Student: The target is a putative mRNA interferase YoeB from Bacteroidota.

Its sequence is: MTFYKIAFTDEARNDVILSKKSNKQVYKKLVALFLELEEHPRTGTGKPKQLKTGKYAGMYSRRITDGHRLVYSINDNTCIVLVLSARDHYGDK

The starting design, a 63-residue minibinder, is: MKFSKLQLRRIEEAKQTAKELEKQGYEVVIEIAPNNEPPANKDVPPPKTNKPRVGITLFFPFQ

The two are predicted to dock like this:
């Protein structure tokens, strides 16, 4: 079993903290998703997929709730999942 | 605070990962998230350099 370390940019960390204060449903789903990322960062809850275009091309996304997504990168050489964003993406597209 | 043997191993692995990231040009902090909750913002110091900063967070389910 490969175990990944979860790292956060300052932006992503602030996204998580804001959800704890203002959206308990999103926060609880995020915590569960982070545990999945430690064990299986490419599969599981939230329909994980690799993004093909845009500023996050090559990175992965998972749905948190309707309108919120988790964006992260995976480095298999270091076994690090770097969380870049955990925010509302409604109107993003 | 008492950590299990597995938790101590994960802390040591995170320290080694931080050294690797520092060699790649990152400023790194390590944070422990007891009960799987991220630590409070005020426990994280401001960045000390112009390097990009990342925080490695260890999610521990129990304390």
């Amino acid at each position: 079993m490969t175990f990944y370390k979860i790292a956060f940019t300052d932006e992503a960390r602030n996204d998580v903290i804001l959800s704890k204060k203002s959206n308990k449903q999103v926060y609880k789903k995020l915590v569960a998703l982070f545990l999945e990322l430690e064990e299986h960062p490419r599969t599981g809850t939230g329909k994980p997929k690799q993004l093909k275009t845009g500023k996050y091309a090559g990175m992965y996304s998972r749905r948190i709730t309707d309108g919120h997504r988790l964006v992260y990168s995976i480095n298999d050489n270091t076994c690090i999942v770097l969380v870049l964003s955990a925010r509302d993406h409604y109107g993003d597209k | 605070m008492k950590f299990s043997k597995l938790q101590l191993r994960r802390i040591e692995e995170a320290k080694q990962t931080a050294k690797e990231l520092e060699k790649q040009g990152y400023e790194v902090v390590i944070e422990i998230a007891p009960n799987n909750e991220p630590p409070a913002n005020k426990d994280v110091p401001p960045p000390k350099t112009n390097k990009p900063r990342v925080g490695i967070t260890l999610f521990f389910p129990f304390q």

What is the site like?

Tutor: It spans a strand edge and neighboring helices, with hydrophobic side chains flanked by charged ones. The binder meets it with its first helix, a long loop and its second strand. All structures and binding effects here are computed, and none of these binders has been made or measured.

Student: What happens with P38M in the binder's loop, plus R53N and F59Y in its second strand?

Tutor: Predicted binding is greatly reduced. Originally, P38 rests on target V16 and Y27, R53 pairs with target D10, and F59 sits against target I6, F8, F34 and L35. The variant cannot be placed reliably, so no new contacts explain the loss.

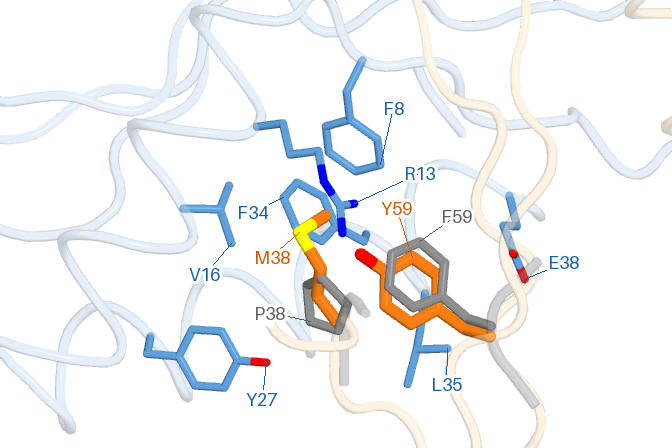
P38M and F59Y near target F8, V16, Y27, F34 and L35, with old side chains gray, new ones orange and target residues blue. Throughout, dashed lines are the polar contacts of just the one model drawn; only those that persist from model to model count as bonds in the text.

Student: What about G55I in the second strand?

Tutor: It is predicted to strengthen binding greatly, giving the best design so far. Isoleucine keeps glycine's backbone hydrogen bond with target F8 and adds packing against target D10 and R13. Its branched side chain probably fills empty space and favors the strand conformation.

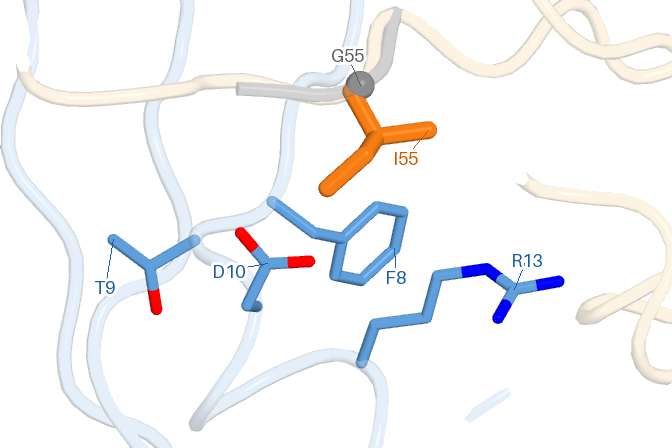
G55I beside target F8, T9, D10 and R13.

Student: With I55 in place, what does N36M do in the loop?

Tutor: Predicted binding is reduced. Asparagine touches target L35; methionine also reaches V31 and makes a backbone hydrogen bond to Y27. However, binder P38 loses its bond to target Y27 and contact with F34, which may outweigh those gains.

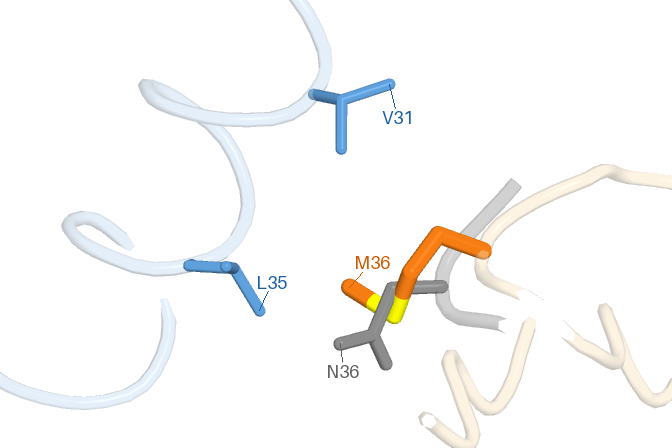
N36M with target V31 and L35.

Student: And L21V in the helix, V44A in the loop and T57S in the strand?

Tutor: Predicted binding is essentially unchanged, so they are not kept. Valine largely gives up leucine's contact with target I80, but alanine still meets target R13. Serine preserves threonine's backbone bond with target I6 and packing against F8.

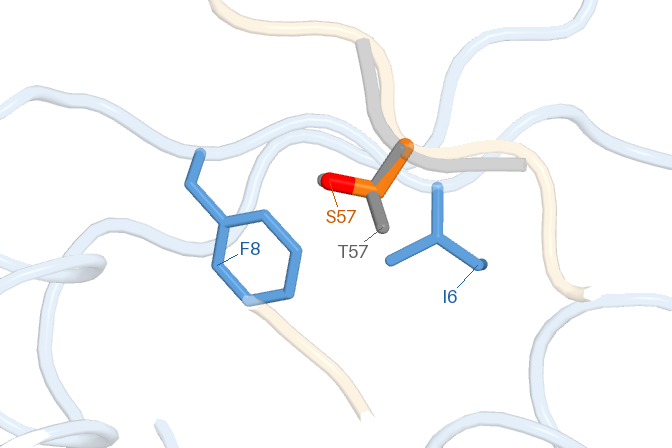
T57S with target I6 and F8.

Student: How does the helix mutation R10N fare with E37W and V44W in the loop?

Tutor: They are predicted to weaken binding greatly. R10's salt bridge to target E38 disappears. W37 reaches target F8, V16 and F34, where glutamate hardly engaged, and W44 stays against target R13. The binder shifts and its helix loses packing on target K5 and I80, perhaps to accommodate the bulk.

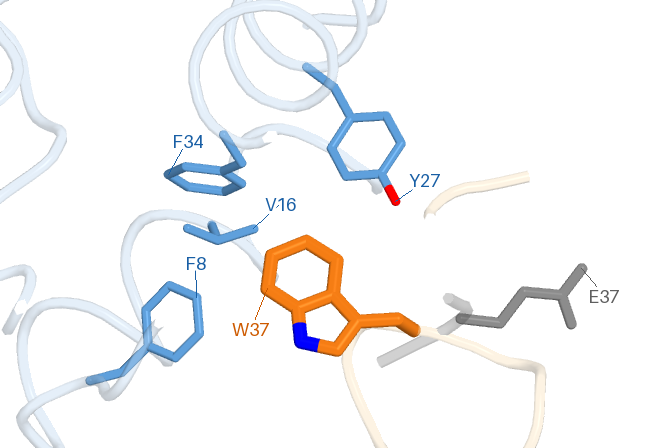
E37W near target F8, V16, Y27 and F34, with the old binder overlaid on the new pose.

Student: What does N36G do?

Tutor: It reduces predicted binding. Glycine only grazes target V31, and both this position and binder F59 lose contact with target L35. Covering that leucine may matter.

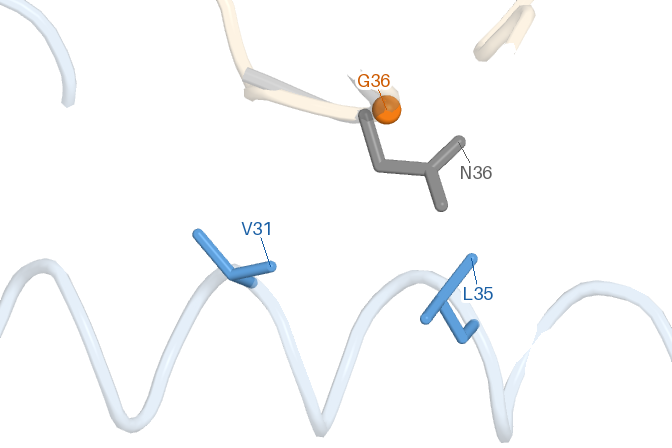
N36G near target V31 and L35.

Student: What about N41D and V44P in the loop, with T57P?

Tutor: Predicted binding is sharply reduced, and the pose moves. Neither residue at binder position 41 has a stable contact here, and P44 still meets target R13. P57 loses the backbone bond to target I6, since proline has no amide hydrogen. That is a plausible cause, though not isolated.

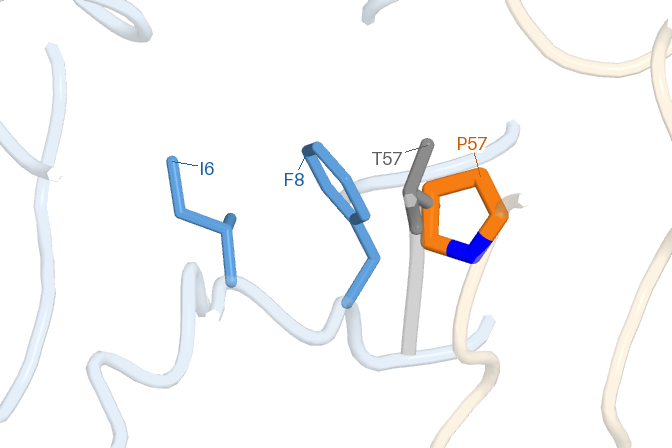
T57P beside target I6 and F8.

Student: And T57D alone?

Tutor: This mutation is predicted to weaken binding greatly. The backbone bond to target I6 and packing against F8 both survive, so the contacts do not explain it. Burying a charge beside that aromatic ring may be costly.

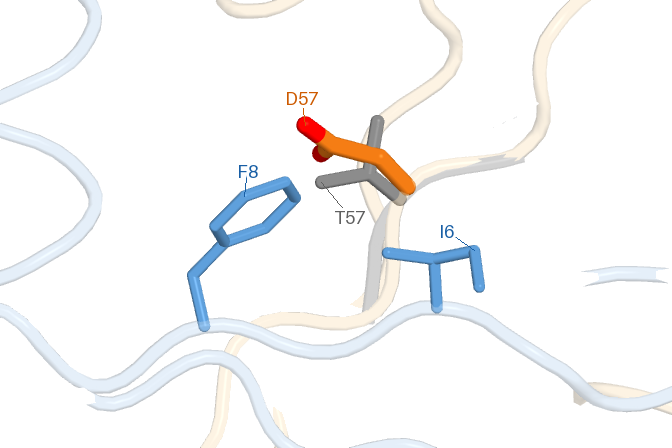
T57D with target I6 and F8.

Student: What comes of N36F with the strand mutations R53N and I56F?

Tutor: A large reduction in predicted binding. Position 36 moves from target L35 to F8, V16 and Y27, while F56 gains packing on target A7 and I80. But N53 loses the salt bridge to target D10, and binder P38 loses contacts with target Y27 and F34. Either loss could contribute.

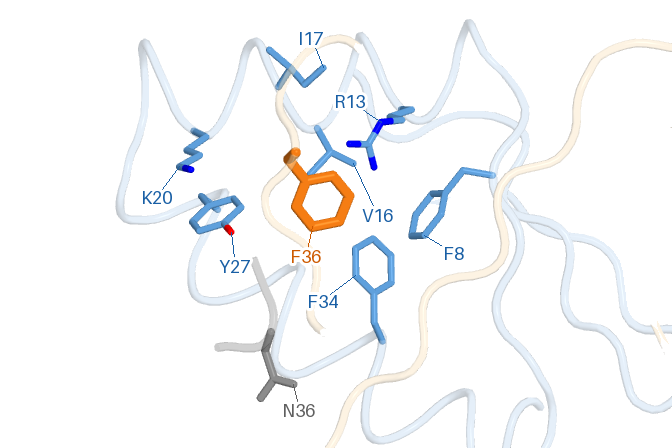
N36F near target F8, V16, Y27 and F34, with the old binder overlaid on the new pose.

Student: How about P38F and A40E in the loop, with F59L?

Tutor: Predicted binding is improved, and all three join I55 in the best design so far. Proline contacted target Y27 and F34; F38 nestles among F8, V16, Y27 and F34, with backbone bonds to K20 and Y27. E40 forms a salt bridge with target K20, where alanine only brushed R13. L59 keeps target F34 and L35 but leaves I6 and F8, possibly making room for the new ring. No single mutation can take the credit.

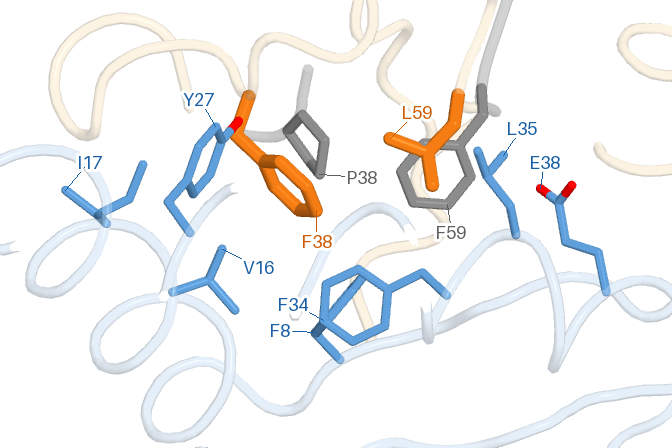
P38F and F59L among target F8, V16, Y27, F34 and L35.

Student: From that design, what do R10N, L21F and I55V do?

Tutor: They greatly reduce predicted binding. F21 adds target A7 to its I80 contact, but N10 cannot keep the salt bridge to target E38, and the shorter V55 no longer reaches target D10. Both variants containing R10N fare poorly, suggesting the arginine matters, though neither isolates it.

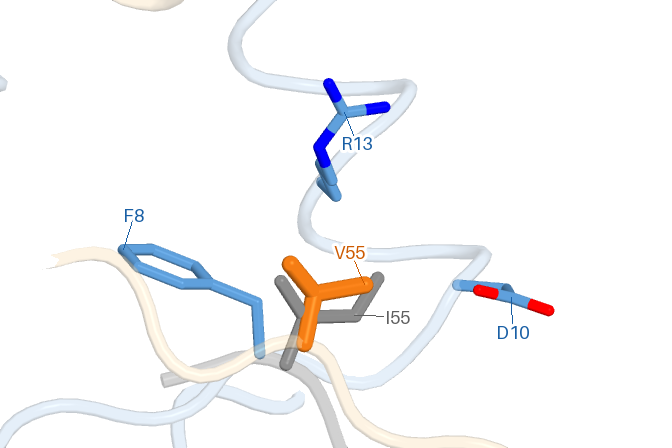
I55V beside target F8, D10 and R13.

Student: What about N41E?

Tutor: Predicted binding is greatly reduced. In the best design so far, N41 hydrogen-bonds to target R13 and lies against I17. Glutamate only skims them, and binder E40 loses its salt bridge to target K20. A longer, charged side chain seems to unsettle this loop.

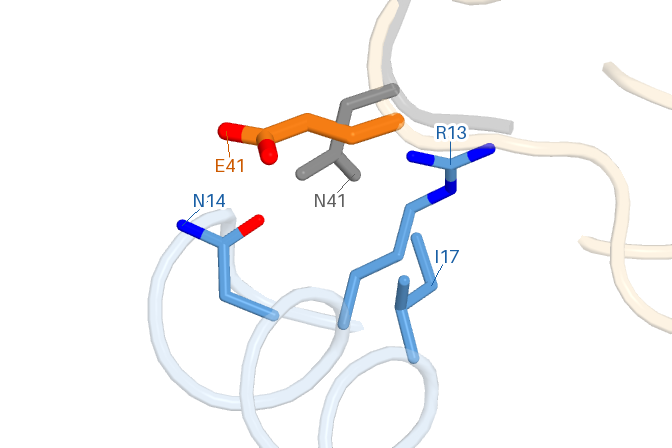
N41E with target R13, N14 and I17.

Student: And N41I?

Tutor: It is predicted to weaken binding, though less severely. Isoleucine retains target I17 but loses the hydrogen bond to R13, and binder E40's salt bridge again disappears. Packing alone apparently cannot replace the amide.

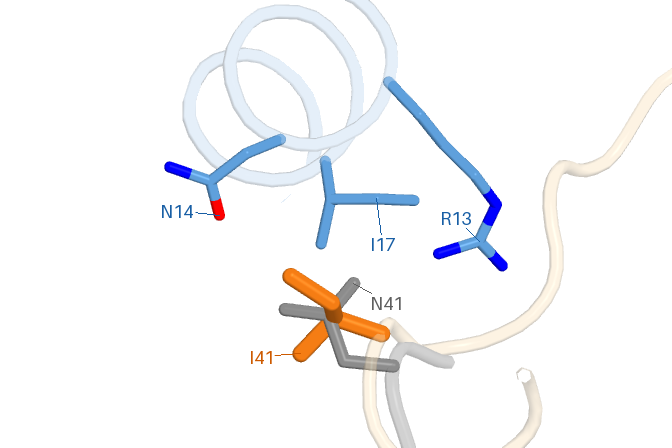
N41I with target R13, N14 and I17.

Student: What does N36G do now that the binder has F38?

Tutor: Predicted binding is again reduced. Glycine keeps the backbone bond that N36 now makes to target Y27, but loses its packing against V31. It may also loosen the loop.

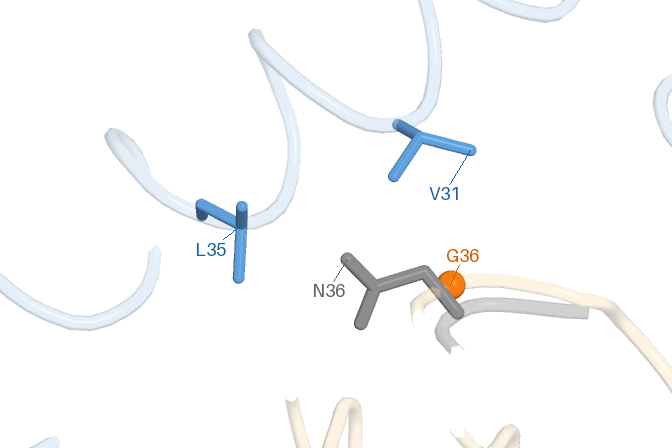
N36G beside target V31 and L35.

Student: And N36L?

Tutor: It is predicted to strengthen binding and enters the best design so far. Leucine keeps the contacts with target Y27 and V31 and adds L35, a good chemical match for a nonpolar side chain. Methionine reached the same residues but disturbed binder P38, so the difference may lie in side-chain shape or in the surrounding loop.

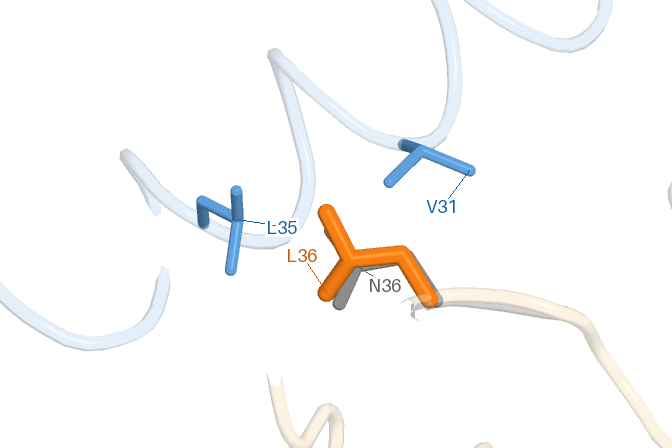
N36L with target V31 and L35.

Student: What about L36G, E40D and N41E together?

Tutor: Predicted binding is much reduced. Glycine gives up target V31 and L35, and D40 trades the salt bridge to target K20 for a backbone bond to R13. E41 pairs with target K21, but asparagine's hydrogen bonds to R13 and N14 and packing on I17 are gone. The new salt bridge apparently cannot compensate.

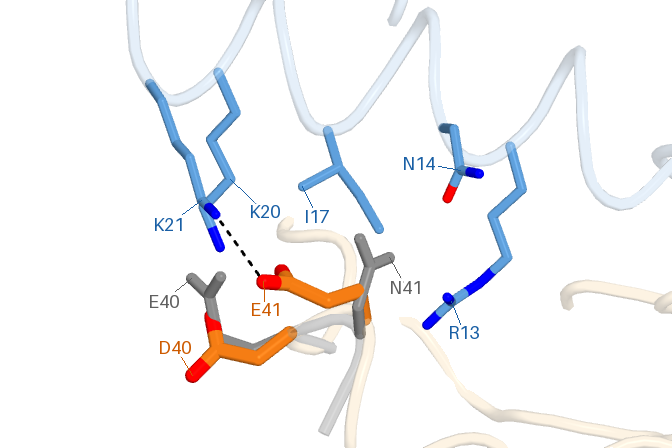
N41E and E40D near target R13, N14, I17, K20 and K21.

Student: How do E40S, N41D and T57F fare?

Tutor: They are predicted to weaken binding greatly. S40 swaps the salt bridge to target K20 for a backbone bond to R13, and D41 loses asparagine's hydrogen bonds. F57 retains target I6 and F8, while binder L36 loses target Y27 and V31. The lost contacts lie in the loop, but the mutations' effects cannot be separated.

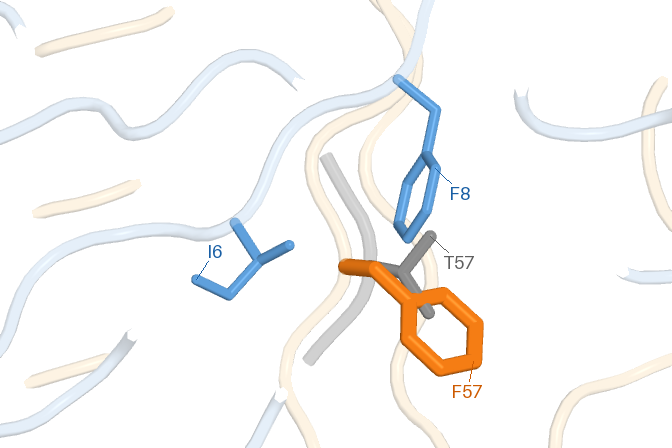
T57F beside target I6 and F8.

Student: Which design is best overall?

Tutor: The one carrying N36L, P38F, A40E, G55I and F59L. Its predicted binding is greatly improved over the start, and its interface is modelled with confidence.

Its sequence is: MKFSKLQLRRIEEAKQTAKELEKQGYEVVIEIAPNLEFPENKDVPPPKTNKPRVIITLLFPFQ

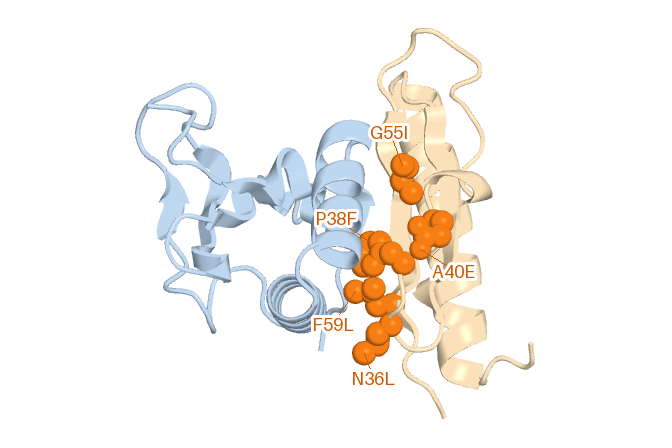
The final complex, with the target pale blue, the binder pale orange and side chains that differ from the start as orange spheres.

Student: So what does this target want from a binder?

Tutor: The predictions favor a strand whose positions 55 and 57 pair with the backbone of target F8 and I6. Isoleucine at 55 gives the clearest single gain, while 57 seems to suit a small, neutral residue such as threonine or serine.

On the target's hydrophobic patch, they favor leucine at binder position 36 and, as a combination, phenylalanine at 38 and leucine at 59, with glutamate at 40 facing target K20. At 41, they prefer asparagine's compact, neutral amide beside target R13, N14 and I17. Binder R10 and R53 supply salt bridges to target E38 and D10, although their value is inferred only from combined mutations.

They argue against glycine at 36, glutamate or isoleucine at 41, and aspartate or probably proline at 57. They also disfavor variants whose bulky side chains gain contacts while established ones are lost.